# A nanobody interface with ribosomal-protein-S18p-alanine acetyltransferase

The target is ribosomal-protein-S18p-alanine acetyltransferase from Gammaproteobacteria, or possibly one domain of it.

Target sequence: MNNPKTLSSLLIIDDQVLGYFVATHSPDSVDLLNICIHPEHQHQGLGTQLFDYLTQQLQALSLNTIFIEVRASNKSALLFYQKLGFNVIDSRKKYYSNGEDAKILRLQIR

Starting nanobody, numbered sequentially along the chain: EVQLVESGGGLVQPGGSLRLSCAASGFTLSTATMAWFRQAPGKEREGVSGIATFNGRTYYADSVKGRFTISSDNAKNTVYLQMNSLRPEDTAVYYCARSDDIIIGSLKPSLYPYWGKGTLVTVSS

Here is the predicted structure of the unmutated complex.
Amino acid sequence: MNNPKTLSSLLIIDDQVLGYFVATHSPDSVDLLNICIHPEHQHQGLGTQLFDYLTQQLQALSLNTIFIEVRASNKSALLFYQKLGFNVIDSRKKYYSNGEDAKILRLQIR
Amino acid sequence: EVQLVESGGGLVQPGGSLRLSCAASGFTLSTATMAWFRQAPGKEREGVSGIATFNGRTYYADSVKGRFTISSDNAKNTVYLQMNSLRPEDTAVYYCARSDDIIIGSLKPSLYPYWGKGTLVTVSS
């Protein structure tokens, strides 16, 4: 089965991996699977920088719509993505194995 | 298809200057970390300088700090290496390299999967 293409990048500073993202894309949209910064380096703008790098790669592929699924209880992730411009567009009840709902967020890149 | 084409190499006297260019195609320069490496005859390939082009952060090997300057022109999709105060030990084939990762402060060849064919710089009297 042909799967959506994987797009990933590391953030490496002085030979140390400080973060990464993983996304998959189809011809018309992108699913951001994870974006992560090393805990000791969070709140220093690295997450925003890594996301900006992702959006530059997506623009090079002519992709401008990103989706992400976030646990409804994960307030810090929701705030982070909303600060980046994501909007909640859906909720899926009991999506996770613990019975927790998922929020589906979308961003349109200009 | 990613392509990197170096130019600007040649013969120059000690103390002279050269400017190398790396014309990139098949990708947008702002989506890459770019670096220059060099290989002298009989020696291992070594890192010279790098630039994370999305934010302009640059870094240099100690042996070239203060003499070489890396820069980019995103409109021309080209990376440059300005080499001043050249020495005979700078004689090498210079390679342009690219990574999809954001790399700052590291010049390990294994981090750069895409390479040009190189341009020869000879520093001699």

All structures and binding effects here are model predictions, and experiments might show otherwise.

## CDR3 along the target strand

The first nanobody mutant combines Phe54 to Leu in CDR2 with Asp101 to Glu and Leu111 to Phe in CDR3, and is computed to be unfavorable. Leu54 still rests on target Tyr53 and adds Gln56. Glu101 keeps its hydrogen bond to the backbone of target Leu10 and reaches Ile12, while Phe111 lies against target Ile12 and Asp15. However, nanobody Asp100 loses a backbone hydrogen bond to target Ser9, so the added packing may come at the cost of strand alignment. The starting sequence remains the working design.

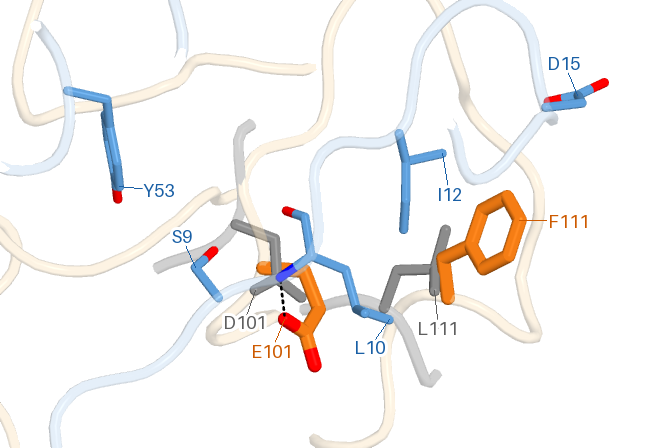
Asp101 to Glu and Leu111 to Phe near target Leu10, Ile12 and Asp15, with old side chains gray, new ones orange and target residues blue. Here and below, any dashes link polar atoms that lie close in one sampled model; the text goes by what most predictions agree on, which may be fewer bonds.

Ser30 to Thr in CDR1 with Ile104 to Asp in CDR3 is also computed to be unfavorable. Position 30 still only grazes the target helix, Asp104 retains the backbone pairing with target Ile12 and Asp14, and nanobody Phe54 gains contact with target Gln49. These contacts do not explain the decline, although a carboxylate near the target's Asp14 and Asp15 could be repelled.

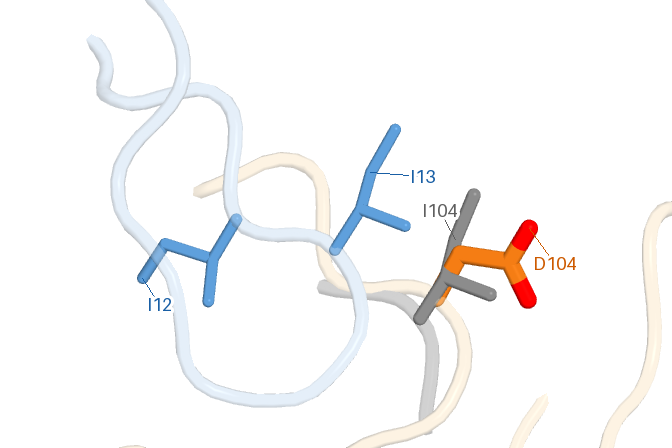
Ile104 to Asp beside target Ile12 and Ile13.

Pairing Ser30 to Thr with Ile102 to Pro is computed to be strongly unfavorable, and no reliable pose emerges. In the working design, Ile102 pairs its backbone with target Leu10 and Ile12 and sets its side chain against Leu11, Leu50 and Tyr53. Proline lacks the amide hydrogen used in strand pairing, which makes it the likelier cause.

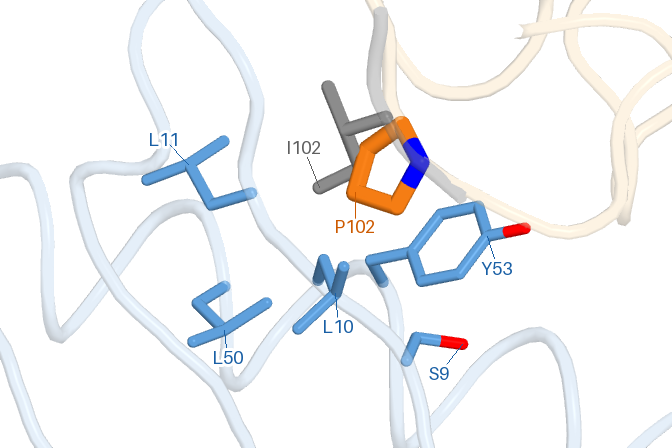
Ile102 to Pro among target Leu10, Leu11, Leu50 and Tyr53.

Ile103 to Trp, on its own, is computed to be strongly unfavorable. The isoleucine lies against target Ile12, whereas the mutant cannot be placed with confidence. An indole is probably too bulky for this spot in the middle of the paired CDR3 segment.

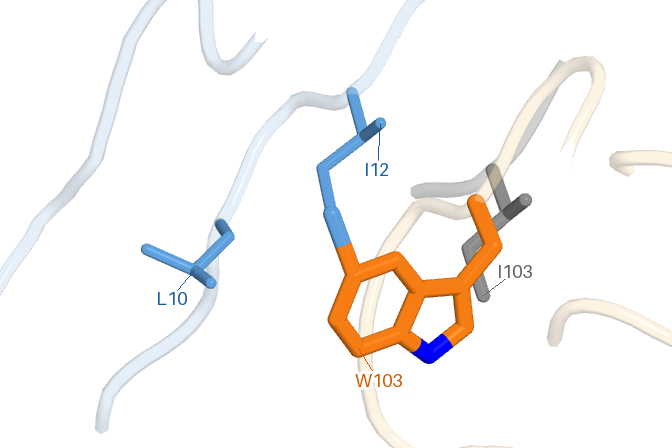
Ile103 to Trp near target Leu10 and Ile12.

For Ile103 to Thr with Gly105 to Arg, the computed effect is again strongly unfavorable, with an uncertain pose. Threonine puts a hydroxyl into the hydrophobic contact with target Ile12. Arginine replaces a flexible glycine that just brushes target Asp14. Either could be responsible.

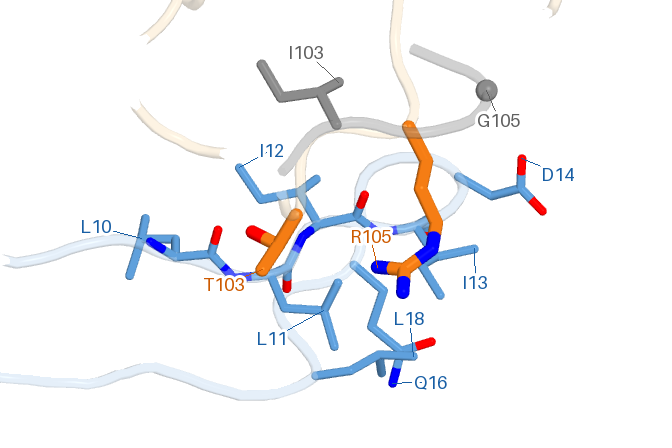
Ile103 to Thr and Gly105 to Arg, laid onto the earlier design's pose near target Ile12, Ile13 and Asp14.

## CDR1 and the helix face

Thr28 to Pro, Ala52 to Val and Ile103 to Val together are computed to be neutral, and the working design stays. Pro28 sits more closely on target Ala60, while position 52 in CDR2 remains clear of the target. Val103 loosens the contact with target Ile12, but nanobody Ile104 now meets target Ile13. A smaller aliphatic residue thus seems tolerable at 103, at least in this combination.

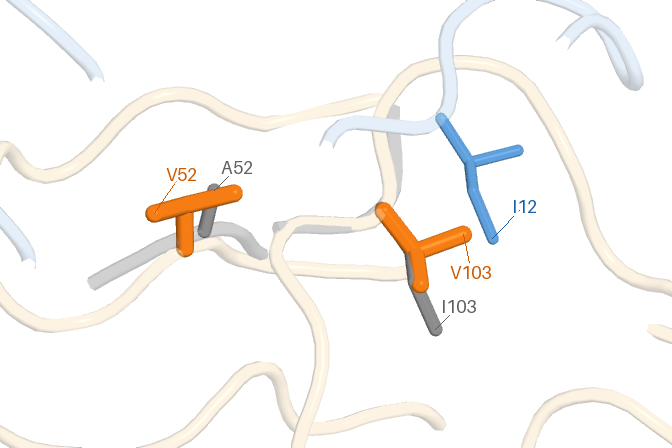
Ile103 to Val and Ala52 to Val, shown with target Ile12.

A mutant with Ser30 to Gly, Thr31 to Val and Ile103 to Thr is computed to be strongly unfavorable and has no dependable pose. Ser30 is marginal in the working design, but Thr31 makes a backbone hydrogen bond to target Tyr53 and leans on Gln57. Disturbing CDR1 could matter, as could the recurring threonine at 103.

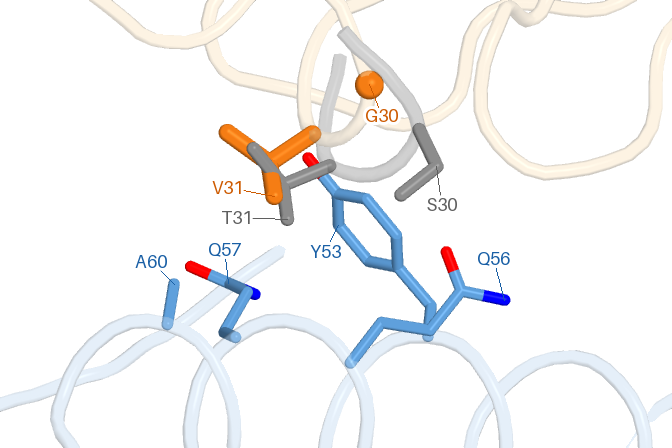
Thr31 to Val and Ser30 to Gly facing target Tyr53, Gln56 and Gln57.

Thr31 to Ala with Asp101 to Asn is computed to be favorable, and this mutant becomes the working design. Ala31 gives up threonine's contacts and only skims target Tyr53. Asn101 hydrogen-bonds to the backbone of target Leu10 and lies against that residue, just as aspartate does. The contacts show no gain, though a neutral amide may be easier to bury than a carboxylate. Neither mutation can be credited alone.

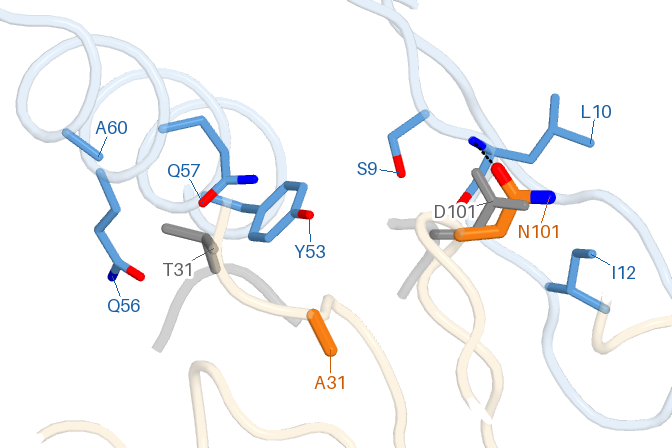
Asp101 to Asn and Thr31 to Ala near target Leu10, Tyr53 and Gln57.

## CDR3 from target Ser9 to Asp15

Leu111 to Ile is computed to be neutral and is not kept. Leucine's faint contacts with target Ile12 and Asp15 disappear, which suggests that they contribute little.

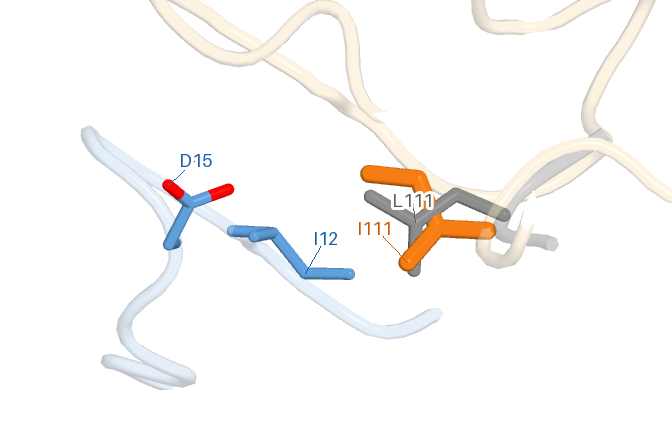
Leu111 to Ile near target Ile12 and Asp15.

The combination of Asn101 to Ile and Gly105 to Ser is computed to be strongly unfavorable, leaving the pose unresolved. Isoleucine cannot supply the side-chain hydrogen bond to the backbone of target Leu10. Serine may restrict the loop beside target Asp14. Both mutants that replace Gly105 fare badly, but each carries another plausible cause.

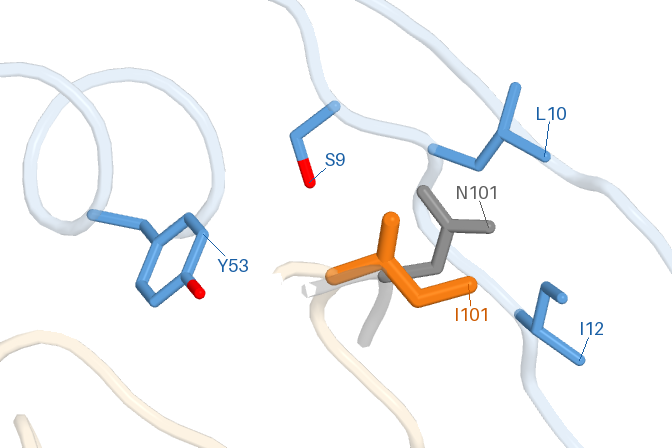
Asn101 to Ile beside target Ser9, Leu10 and Ile12.

Ser30 to Thr, Asp100 to Ile and Ile103 to Thr are together computed to be strongly unfavorable. Thr30 remains peripheral, and Thr103 still meets target Ile12. Ile100 keeps the backbone hydrogen bond to target Ser9 and adds one to Tyr53, while nanobody Arg57 gains one to target Gln49. These contacts leave the decline unexplained. Every mutant with Thr103 does poorly, which hints at a cost of polarity there, although that mutation is never isolated.

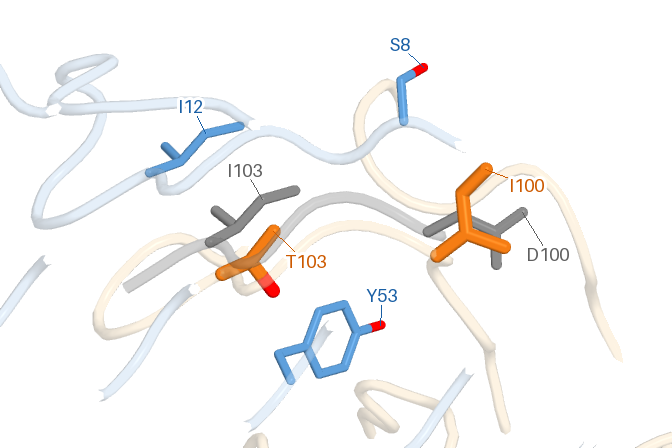
Asp100 to Ile and Ile103 to Thr near target Ser8, Ile12 and Tyr53.

The single mutation Ile102 to Leu is computed to be favorable and enters the working design. Leucine preserves the backbone pairing with target Leu10 and Ile12 and the hydrophobic contact with Leu11, Leu50 and Tyr53. It also makes a backbone hydrogen bond to target Ser9, as nanobody Asp100 loses its own. Elsewhere, nanobody Thr28 settles on target Ala60, and Phe54 on target Asp52 and Gln56. Branching farther from the backbone may let the side chain fit better between strand and helix, drawing the other loops closer.

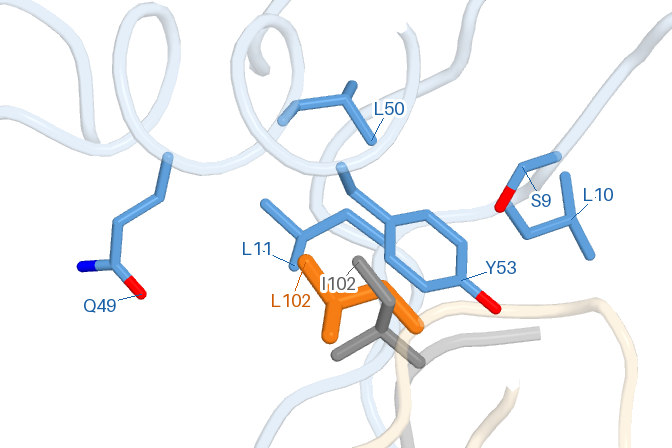
Ile102 to Leu among target Ser9, Leu11, Leu50 and Tyr53.

Lys108 to Arg is computed to be neutral, so lysine stays. Both lie against target Asp15, and arginine adds a salt bridge. At the edge of the site, water probably competes well enough to offset that gain.

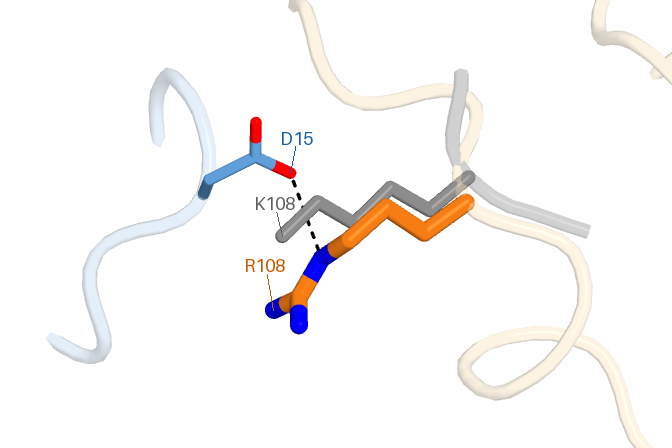
Lys108 to Arg beside target Asp15.

## The rim of the interface

Combining Ser30 to Arg, Thr53 to Val and Tyr112 to Phe is computed to be favorable, and all three pass into the working design. Arg30 is long enough to hydrogen-bond to target Gln56, which serine only grazes. Nanobody positions 53 and 112 have no stable target contact before or after. The new bond is the visible explanation, but the other mutations could help by shaping their loops.

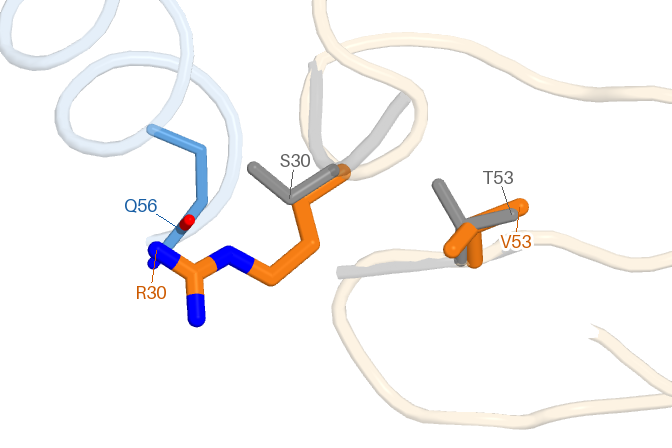
Ser30 to Arg and Thr53 to Val, shown with target Gln56.

Thr28 to Pro, now alone, is computed to be neutral and is left out. The ring turns a glancing contact with target Ala60 into a closer one, apparently over too small a surface to matter.

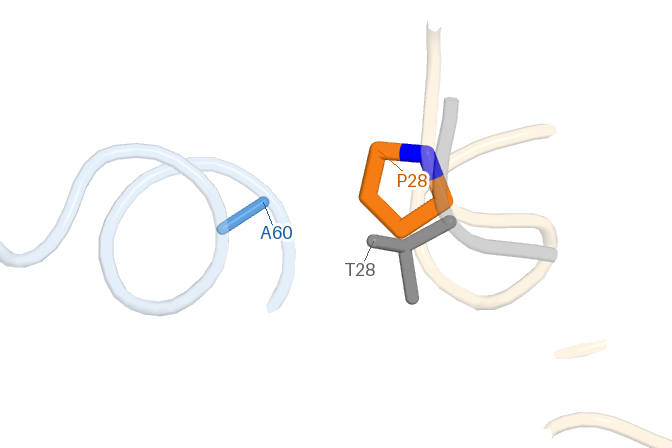
Thr28 to Pro beside target Ala60.

In the current working design, Lys108 to Arg is again computed to be neutral. The salt bridge to target Asp15 reappears without evident benefit, and lysine is retained.

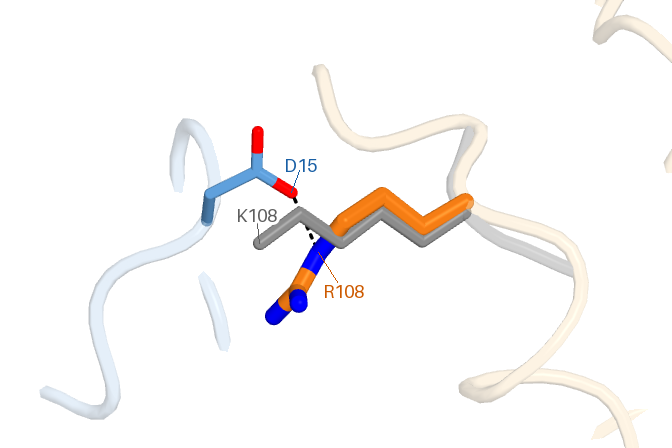
Lys108 to Arg facing target Asp15.

The CDR3 mutations Ser99 to Thr, Asp100 to Glu and Ser106 to Pro are jointly computed to be unfavorable. Thr99 loses a slight contact with target Tyr53. Glu100 keeps the backbone hydrogen bond to target Tyr53 but trades Gln57 for Ser9, which nanobody Leu102 releases. Pro106 still rests on target Asp15 but lacks serine's hydrogen bond to it. That loss or the rearranged backbone bonds could account for the result.

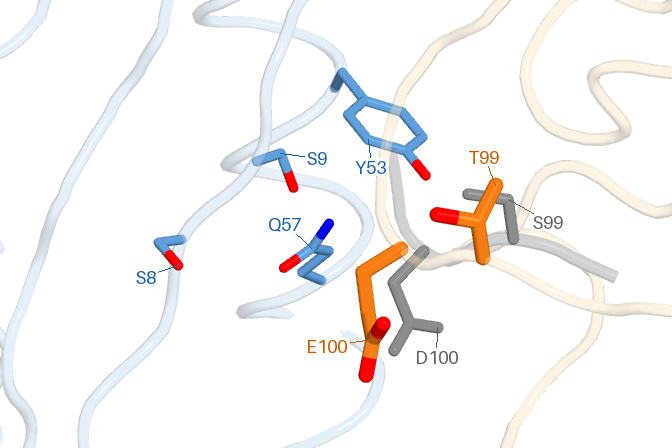
Asp100 to Glu and Ser99 to Thr near target Ser9, Tyr53 and Gln57.

Arg30 to Gly, Phe54 to Trp and Asp100 to Glu together are computed to be strongly unfavorable. Gly30 forfeits the hydrogen bond to target Gln56, and Glu100 loses the backbone bond to target Gln57 while keeping the one to Tyr53. Trp54 covers target Asp52, Tyr53 and Gln56 as phenylalanine does and extends to Gln49. The wider coverage appears not to make up for the lost polar contacts.

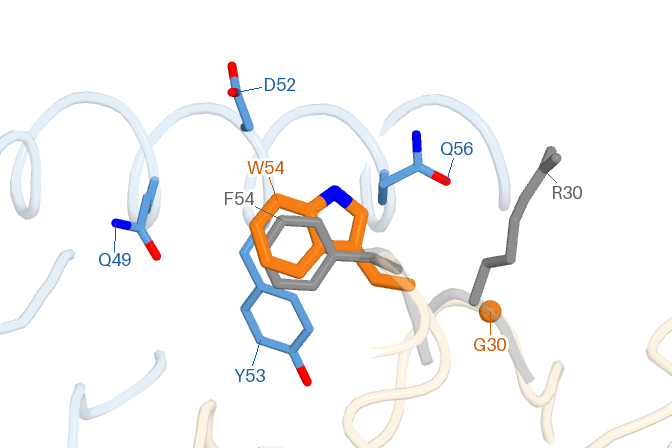
Phe54 to Trp and Arg30 to Gly along target Gln49, Asp52, Tyr53 and Gln56.

## What the target asks of a binder

The best design carries Ser30 to Arg, Thr31 to Ala, Thr53 to Val, Asp101 to Asn, Ile102 to Leu and Tyr112 to Phe. It is computed to be far more favorable than the start, with a confidently predicted interface.

Final sequence: EVQLVESGGGLVQPGGSLRLSCAASGFTLRAATMAWFRQAPGKEREGVSGIAVFNGRTYYADSVKGRFTISSDNAKNTVYLQMNSLRPEDTAVYYCARSDNLIIGSLKPSLFPYWGKGTLVTVSS

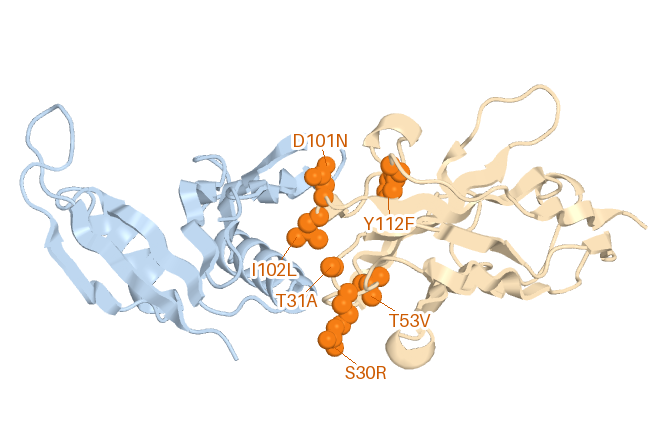
The final complex, with the target pale blue, the nanobody pale orange and side chains that differ from the start as orange spheres.

The predictions favor a CDR3 that pairs as a strand with target Leu10, Ile12 and Asp14 through nanobody positions 102 and 104. Position 102 calls for an aliphatic side chain against target Leu11, Leu50 and Tyr53, with leucine preferred to isoleucine. Position 103 suits a modest aliphatic residue over target Ile12, and 101 a short polar one that can bond to the backbone of target Leu10. The best design also keeps nanobody Ile104 and Gly105, with Ser106 and Lys108 against target Asp15.

Along the target helix, the favored arrangement has nanobody Arg30 reaching Gln56, Phe54 resting on Asp52, Tyr53 and Gln56, and the backbones of Ala31 and Asp100 bonding to Tyr53. The predictions argue against tryptophan at nanobody position 103. Less certainly, because these mutations come in combinations, they argue against proline at 102 or 106, glutamate at 100, isoleucine at 101, threonine at 103, aspartate at 104 and replacement of Gly105. Extra contacts at the rim, with target Ala60 or Asp15, bring no clear predicted gain.